# A minibinder against a type II haloacid dehalogenase

Target, a type II haloacid dehalogenase from Aphanomyces: MPSLENGIRGVTFDLDDTLWCGKETLRRAAQVFHEHLERSYPLITQSLFETTWASVMAASAMRDFTALRQDTLIKCARSVGYEQLDNVVATSMHTFLAARSSPVLFEGVERVLQRLQERQMRLGVITNGNCQRKYLPPILRGAFGDVWVAPDSSNGYSKPHRVLFERALSLLKLDASHVVHVGDDYICDITGAKAVGMRTIWITSDPVDASMYPDADAIVRSIAEIIAVLETWSNVKW

Starting minibinder, 71 residues: MSDEERQEELKRKIKELIRELAEAFKNDDDLRKLAEEFLDEIDEPVSNDGYRDLYHYAKRAFRNYERALLA

The two are predicted to dock like this:
Amino acid sequence: MPSLENGIRGVTFDLDDTLWCGKETLRRAAQVFHEHLERSYPLITQSLFETTWASVMAASAMRDFTALRQDTLIKCARSVGYEQLDNVVATSMHTFLAARSSPVLFEGVERVLQRLQERQMRLGVITNGNCQRKYLPPILRGAFGDVWVAPDSSNGYSKPHRVLFERALSLLKLDASHVVHVGDDYICDITGAKAVGMRTIWITSDPVDASMYPDADAIVRSIAEIIAVLETWSNVKW
Amino acid sequence: MSDEERQEELKRKIKELIRELAEAFKNDDDLRKLAEEFLDEIDEPVSNDGYRDLYHYAKRAFRNYERALLA
């Protein structure tokens, strides 16, 4: 007879505000980016970049922040007379994306990922952001393998659209009923994952009335609590 | 807590967030006008699910705006 362990075989994660603080990570990446510009392309001052950034944002319906940063760099470089635009963009974007993808993890993230791996769970990422797997610390990069789903720049679909969740399920090679999605955004993560049949764990520090949030199968205050949720669902102590 | 009390609490939280967005958007006329339109619509009758969803959309918009300022 099969074990009475839970039917969960996979776990997908959001990134920003689920595994680390998104605002602080981006603030540090922007700081590192402007330090690079000051050293390597000093005519692109932080003031010039920020003014140009605001202008590009005001003129664009696009919210692909990687593309916005590239466009802003090109405009700044042209306005101050740098001619090697490809090099300005490539080195400066690399600097930003490497820093943006090197976050300080919330407490307990590494231990949770280790415990999930010990239970042979398949792990993946579903993100609306521009964090790049290749720059992640080795522990995160190794944990998620090749299950990394983000919006396709060609069509712009993002969570809560079902496409991202369906792509993750296809890469995991698991039915939705065997996968739990963990995220901090009720609409994008929890309602989105529930709509394709996944189980859901909503991470929020806000006091909430659970009856208002029927798509959350569990509500926790921190990533560290998800192991206990899985133990409860399976009736097995890990 | 009654459904009416839950709805009023969510309305208050939504108005607070939208006012913060309107202040943060004051130098972006298109986004400022969008925030002001939210404030004009918030008192229209909607279900408890409607106010819940508006609250979470407002939270996401504010987060995205804060992150956009981190150029």
């Amino acid at each position: 007879m099969p074990s009475l362990e839970n039917g969960i075989r996979g776990v997908t994660f959001d990134l920003d505000d689920t595994l680390w603080c998104g605002k602080e990570t981006l603030r540090r990446a922007a700081q590192v980016f402007h330090e690079h510009l000051e050293r390597s392309y000093p005519l692109i001052t932080q003031s010039l970049f920020e003014t140009t950034w605001a202008s590009v944002m005001a003129a664009s319906a696009m919210r692909d922040f990687t593309a916005l940063r590239q466009d802003t760099l090109i405009k700044c470089a042209r306005s101050v007379g740098y001619e090697q635009l490809d090099n300005v963009v490539a080195t400066s974007m690399h600097t930003f994306l490497a820093a943006r993808s090197s976050p300080v993890l919330f407490e307990g993230v590494e231990r949770v990922l280790q415990r999930l791996q010990e239970r042979q769970m398949r792990l993946g990422v579903i993100t609306n952001g521009n964090c790049q797997r290749k720059y992640l610390p080795p522990i995160l990069r190794g944990a998620f393998g090749d299950v990394w789903v983000a919006p396709d720049s060609s069509n712009g679909y993002s969570k809560p659209h079902r496409v991202l969740f369906e792509r993750a399920l296809s890469l995991l090679k698991l039915d939705a009923s065997h996968v739990v999605h963990v995220g901090d955004d009720y609409i994008c993560d929890i309602t989105g994952a529930k709509a394709v049949g996944m189980r859901t764990i909503w991470i929020t520090s806000d006091p909430v009335d659970a009856s208002m949030y029927p798509d959350a199968d569990a509500i926790v205050r921190s990533i560290a609590e998800i192991i206990a949720v899985l133990e409860t669902w399976s009736n097995v102590k890990w | 807590m009654s459904d009416e009390e839950r709805q009023e609490e969510l309305k208050r939280k939504i108005k607070e967030l939208i006012r913060e967005l309107a202040e943060a958007f004051k130098n972006d006329d298109d986004l400022r006008k969008l925030a002001e339109e939210f404030l004009d619509e918030i008192d229209e009758p909607v279900s408890n699910d409607g106010y819940r969803d508006l609250y979470h959309y407002a939270k996401r918009a504010f987060r995205n705006y804060e992150r956009a300022l981190l150029a």

The binder meets the target mainly through its own third helix. On the target, the site runs from a hydrophobic patch (Tyr186, Ile187, Trp202, Met212, Tyr213), across an acidic cluster (Asp17, Asp184, Asp185), to a region around Leu26, Trp53 and Phe65 that receives the binder's C-terminus.

All structures and binding effects here are computed, not measured. Each trial makes substitutions in the template, meaning the best design so far.

## The hydrophobic patch

Trial 1 makes R52K. Binder Arg52 lies against target Tyr186, Met212 and Tyr213 and hydrogen-bonds to the Met212 backbone. Might this variant be expected to bind more poorly?

Result: Yes, much poorer binding is expected, and no reliable pose emerges. Lysine keeps the charge, so the loss probably reflects arginine's flat guanidinium group, which offers broader packing and different hydrogen-bond geometry.

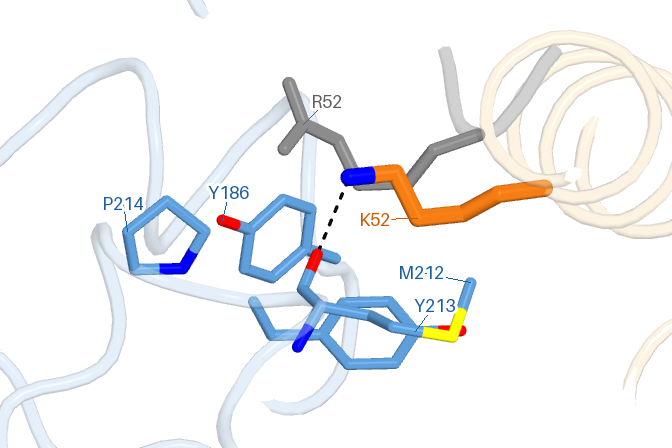
R52K, with the old side chain gray, the new one orange, and target Tyr186, Met212 and Tyr213 blue. Only one of the repeated predictions is pictured each time, with dashes for its possible hydrogen bonds; a bond that most other predictions lack is treated as absent in the text.

Trial 2 replaces the same arginine along with binder Arg60, which forms a salt bridge with target Asp185 and touches Cys188. Does R52L+R60F undermine what the template already does well?

Result: Yes, predicted binding falls sharply, and the binder's placement is uncertain. Neither hydrophobic side chain can supply the old polar bonds, though either substitution could be responsible.

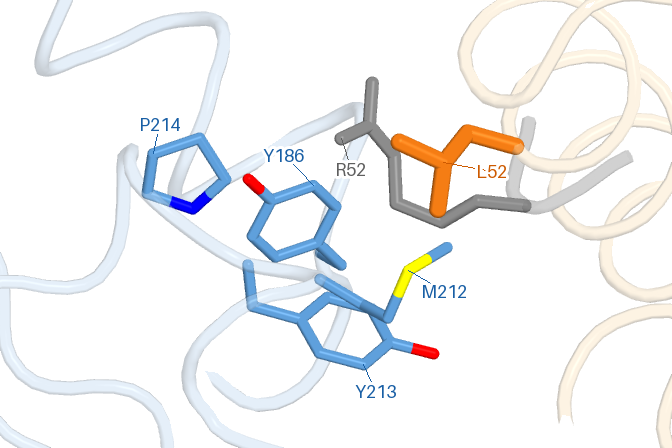
R52L laid onto the template's pose, beside target Tyr186, Met212 and Tyr213.

Trial 3 makes R52I alone, exchanging that patch-bound arginine for a branched hydrocarbon. In which direction, if any, does predicted binding move?

Result: Steeply downward, with no dependable pose. Hydrophobicity alone seems unable to replace arginine's reach and hydrogen bond.

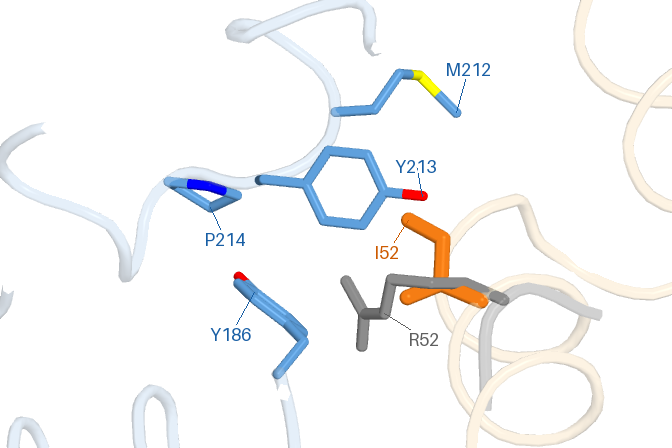
R52I beside target Tyr186, Met212 and Tyr213.

## The salt bridges and the binder's C-terminus

Trial 4 makes L31A+K59F. Binder Leu31, in helix 2, has no steady target contact, while binder Lys59 pairs with target Asp206. How does the variant compare with the template?

Result: It is predicted to bind far worse and cannot be placed with confidence. Phenylalanine cannot form the salt bridge, and alanine might loosen the binder's own fold. The two effects cannot be separated here.

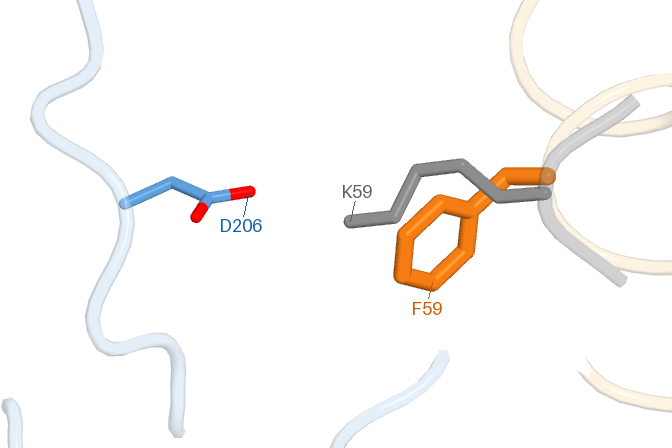
K59F laid onto the template's pose, near target Asp206.

Trial 5 makes E66D+R67I. Binder Glu66 pairs with target Lys23, and binder Arg67 pairs with target Asp17 while touching Gly22 and Leu26. Might poorer binding be expected?

Result: No; predicted binding is similar, and the template stays. Asp66 retains the salt bridge, while Ile67 keeps only the Leu26 contact. The bridge from position 67 to Asp17 thus appears dispensable, at least in this pairing.

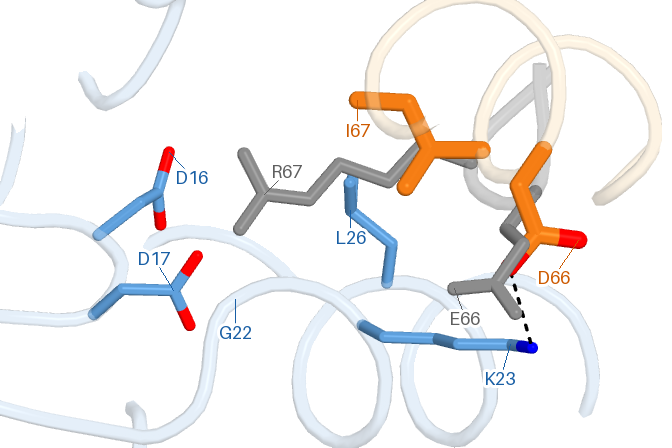
E66D+R67I with target Asp17, Gly22, Lys23 and Leu26.

Trial 6 changes binder Lys59, the partner of target Asp206, and the binder's terminal Ala71. That alanine rests against target Phe49 and Trp53, and its backbone hydrogen-bonds to His34 and Arg69. Does K59N+A71M undermine the template's binding?

Result: Yes, the predicted loss is large, and no trustworthy pose remains. Neutral asparagine gives up the salt bridge, as phenylalanine does in trial 4, but the added bulk at position 71 could also contribute.

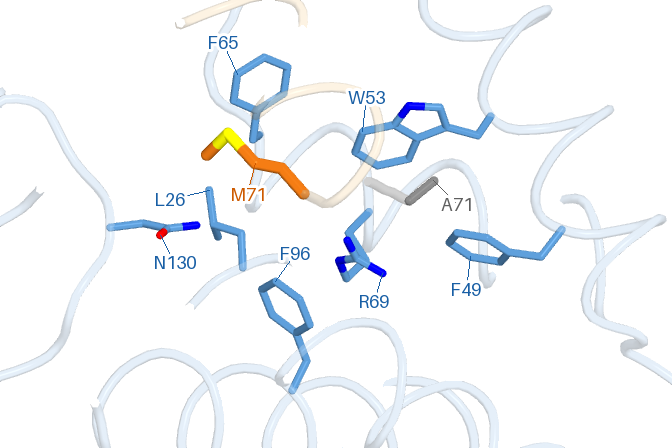
A71M laid onto the template's pose, among target Phe49, Trp53, Phe65 and Arg69.

## Along the face of helix 3

Trial 7 makes R52P+D53S. Binder Arg52 contacts target Tyr186, Met212 and Tyr213, and its neighbor Asp53 leans on target Ile187. Which way, if at all, does predicted binding shift?

Result: Far downward, without a settled pose. Proline removes arginine's side-chain interactions and may also distort the helix. Serine's share is unknown.

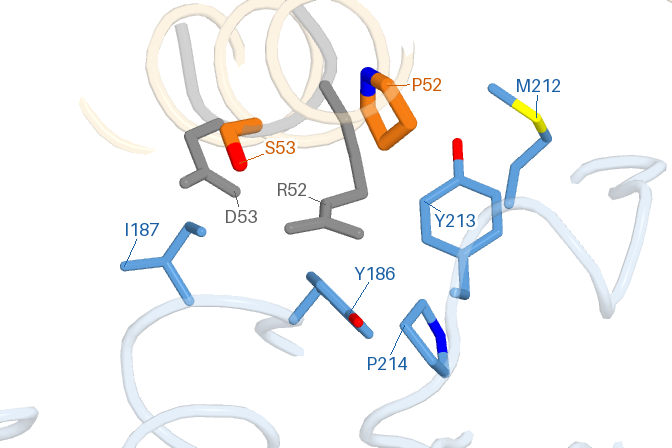
R52P+D53S with target Tyr186, Ile187, Met212 and Tyr213.

Trial 8 changes binder Tyr57, which sits against target Ile187. Following Y57N, how does the binder compare with the template?

Result: It is predicted to bind better and becomes the new template. Asn57 only grazes Ile187, so its own contacts do not explain the gain. Binder His56 now also touches Ile187, which suggests that removing the bulky ring lets the helix settle differently.

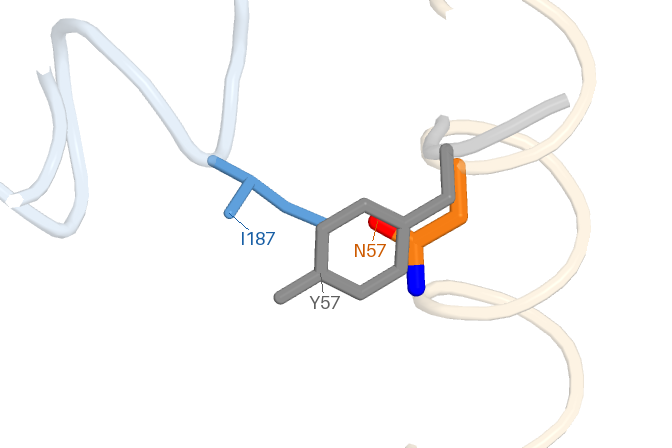
Y57N next to target Ile187.

Trial 9 makes H56V. Binder His56 nestles among target Tyr186, Ile187, Trp202 and Tyr213 and hydrogen-bonds to Tyr213. Might this variant be expected to bind more poorly?

Result: Yes, far poorer binding is expected, with no reliable placement. Valine is shorter and has neither a ring nor a polar group, so it probably sacrifices both packing and the hydrogen bond.

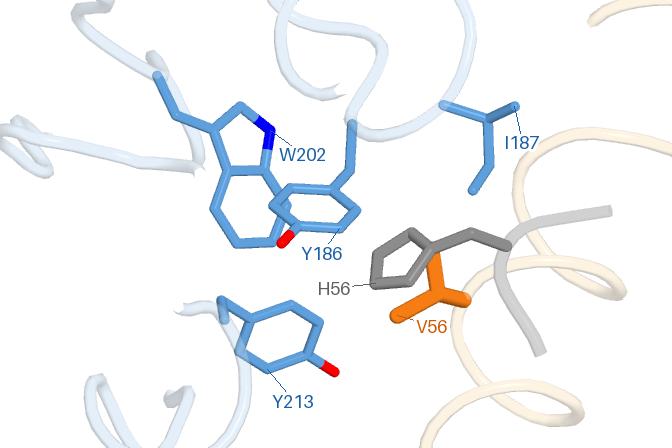
H56V among target Tyr186, Ile187, Trp202 and Tyr213.

Trial 10 replaces binder Arg52, on the hydrophobic patch, and binder Arg67, which in this template pairs with target Asp17 and touches Gly22, Lys23 and Leu26. Does R52M+R67D undermine the interface?

Result: Yes, modelled binding deteriorates greatly, and the pose is unresolved. Methionine is long but cannot donate arginine's hydrogen bond, and Asp67 may repel target Asp17. Either could account for the loss.

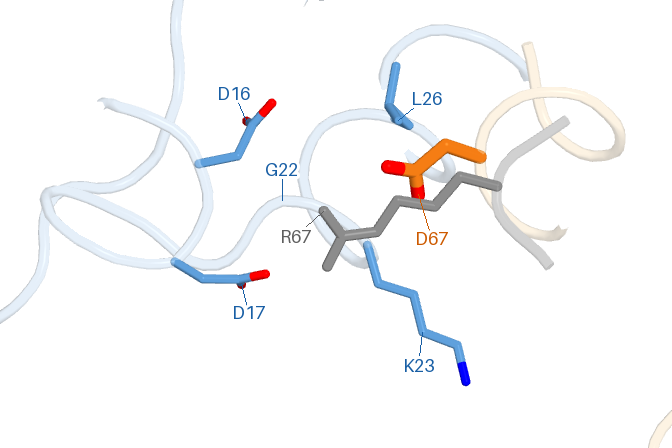
R67D near target Asp16, Asp17, Lys23 and Leu26.

Trial 11 makes H56N, putting an amide in place of the ring that contacts target Tyr186, Ile187, Trp202 and Tyr213. What is the direction of any predicted change in binding?

Result: Sharply downward, with no convincing pose. Asparagine can mimic some of histidine's hydrogen bonding, so polarity alone appears insufficient. The ring's size and shape probably matter too.

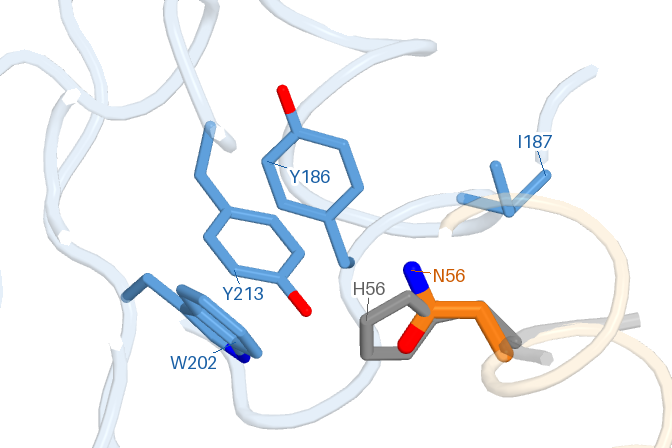
H56N among target Tyr186, Ile187, Trp202 and Tyr213.

Trial 12 changes binder Arg52, bonded to the target's Met212 backbone, and binder Arg67, paired with target Asp17. Following R52L+R67T, how does binding compare with the template's?

Result: It is predicted to be far worse, and no new contacts can be trusted. Position 52 is the likelier cause, given its sensitivity to single substitutions, but threonine is not tested alone.

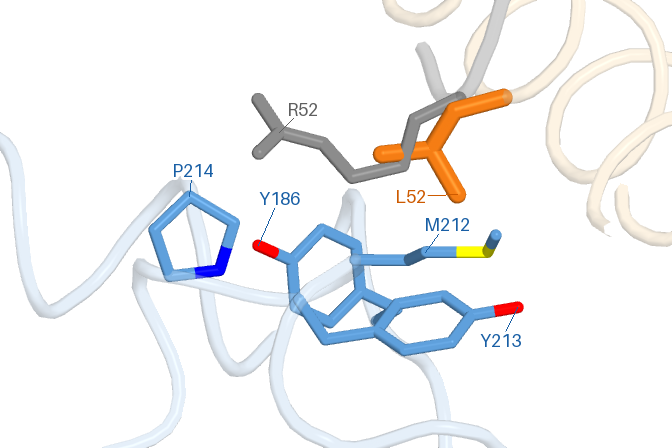
R52L beside target Tyr186, Met212 and Tyr213.

Trial 13 makes H56Y+E66Q. Binder His56 sits among the target's aromatic rings, and binder Glu66 lies against target Lys23 in a salt bridge. Might weaker binding be expected?

Result: Yes, much weaker binding is expected, and the pose is uncertain. Tyrosine may be too large for histidine's niche, while glutamine removes the charge facing Lys23. Both may contribute.

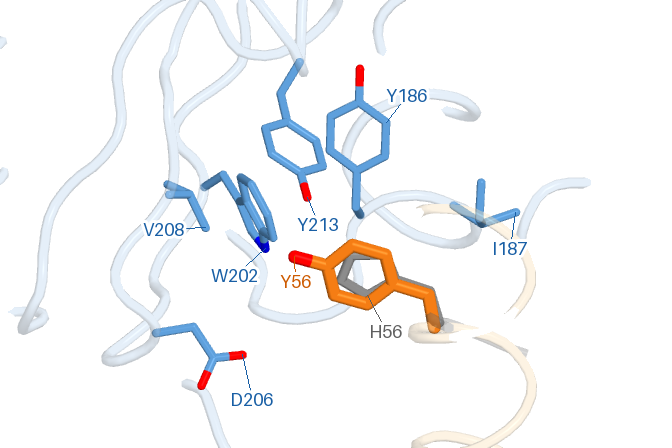
H56Y with target Tyr186, Ile187, Trp202, Asp206 and Tyr213.

Trial 14 replaces binder Arg52 on the patch together with Arg6, which reaches from binder helix 1 to pair with target Asp209. Both arginines touch target Met212. Does R6V+R52L undermine what the template does well?

Result: Yes, predicted binding drops steeply, leaving no dependable pose. This matches the other Arg52 replacements, so it reveals little about Arg6 itself.

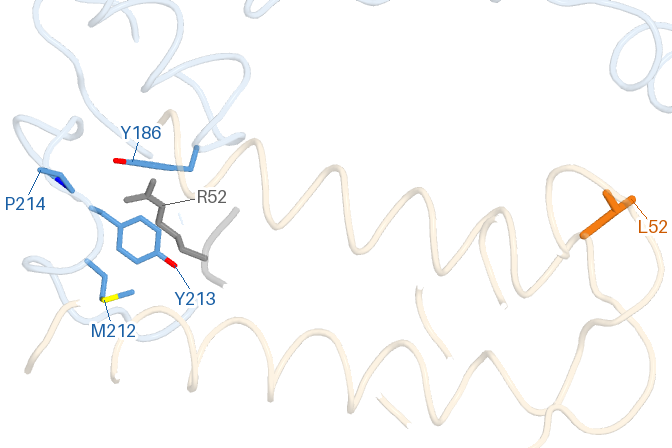
R52L laid onto the template's pose, near target Tyr186, Met212 and Tyr213.

## The flanks of the interface

Trial 15 makes E66L, replacing the binder's acidic partner for target Lys23 with a hydrophobic side chain. In which direction, if any, does predicted binding move?

Result: Downward. Leu66 makes no lasting target contact. Binder Arg67 also loses target Gly22, and binder Ala71 loses target His34 and Phe49. The salt bridge, which aspartate preserves in trial 5, may help position this end of the helix.

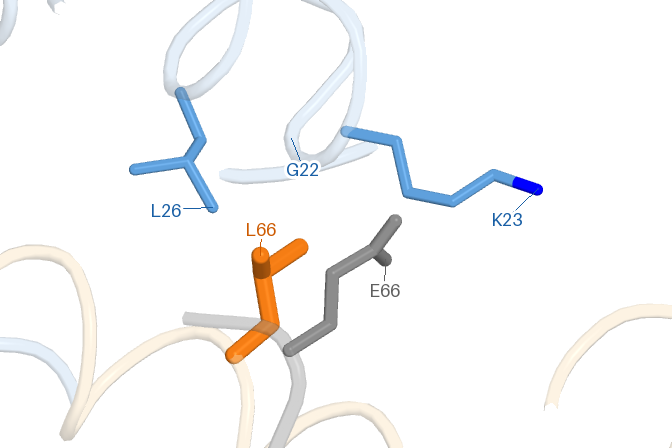
E66L with the template laid onto the new pose, near target Gly22, Lys23 and Leu26.

Trial 16 makes N48P+A68S. Binder Asn48 touches target Met212. Binder Ala68 contacts target Met57 and Phe65, and its backbone hydrogen-bonds to Trp53. How does the variant compare with the template?

Result: It is predicted to bind better, and both substitutions join Y57N in the template. Pro48 and Ser68 keep the old contacts, and binder Arg6 gains a hydrogen bond to target Ser211. Proline may stiffen the early part of helix 3, but neither substitution can be credited alone.

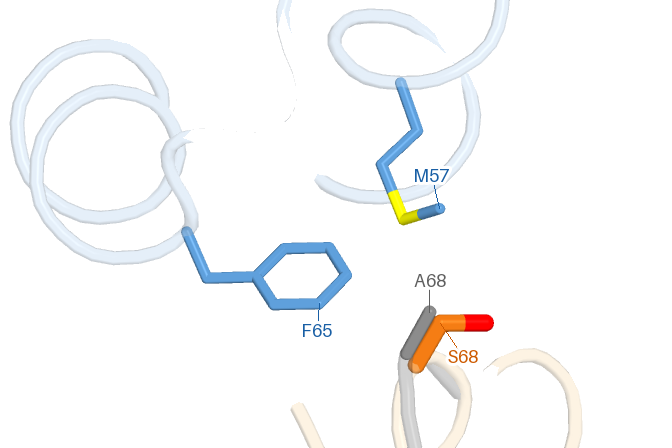
A68S beside target Met57 and Phe65.

Trial 17 makes L10F+A71M. Binder Leu10, in helix 1, only brushes target Met212. Binder Ala71 touches target Phe49 and Trp53 and bonds through its backbone to His34 and Arg69. Might this variant be expected to bind more poorly?

Result: No; better binding is predicted, and both substitutions are kept. Phe10 now rests against Met212. Met71 lies against target Leu26 and Phe65, with its backbone bonded to Arg69 and Asn130. The larger side chains plausibly fill space on both flanks, though their shares are unknown. A71M also appears in trial 6, which points suspicion there toward K59N, although the templates differ.

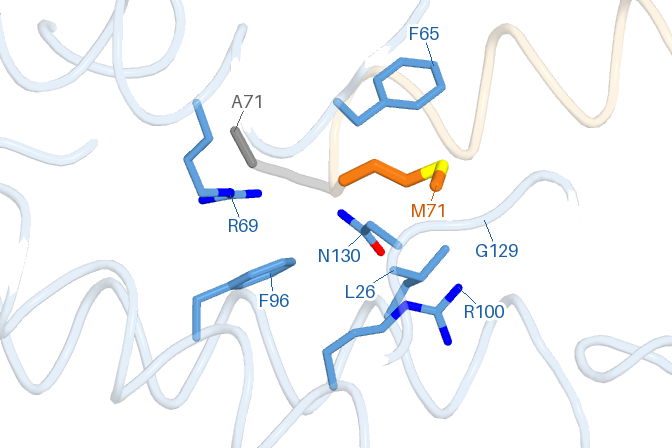
A71M with the previous template laid onto the new pose, among target Leu26, Phe65, Arg69 and Asn130.

## The whole interface

The best design carries L10F+N48P+Y57N+A68S+A71M. It is predicted to bind far better than the start, with a confidently modelled interface.

Its sequence: MSDEERQEEFKRKIKELIRELAEAFKNDDDLRKLAEEFLDEIDEPVSPDGYRDLYHNAKRAFRNYERSLLM

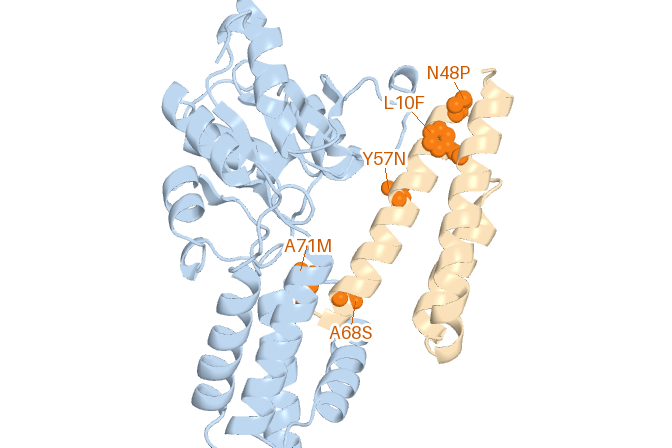
The final complex, with the target pale blue, the binder pale orange and the substituted side chains as orange spheres.

The predictions favor a binder that meets the hydrophobic patch with Arg52 and His56, each combining a flat packing surface with a hydrogen bond. Every tested replacement of either, even lysine for arginine, comes with a large predicted loss.

They also appear to favor positive charge opposite the target's aspartates: binder Lys59 facing Asp206, Arg60 facing Asp185, and Arg63 facing the acidic cluster. This evidence is weaker, since the first two change only in pairs and Arg63 is untested. Binder position 66 does better with an acid than with leucine, although its salt bridge is not among the final contacts. Position 67 tolerates isoleucine alongside Asp66.

Around this core, the predictions favor a binder with asparagine over tyrosine at 57, Pro48 together with a small Ser68, and the larger hydrophobic pair Phe10 and Met71. They argue against trading the central hydrogen bonds and charges for purely hydrophobic side chains.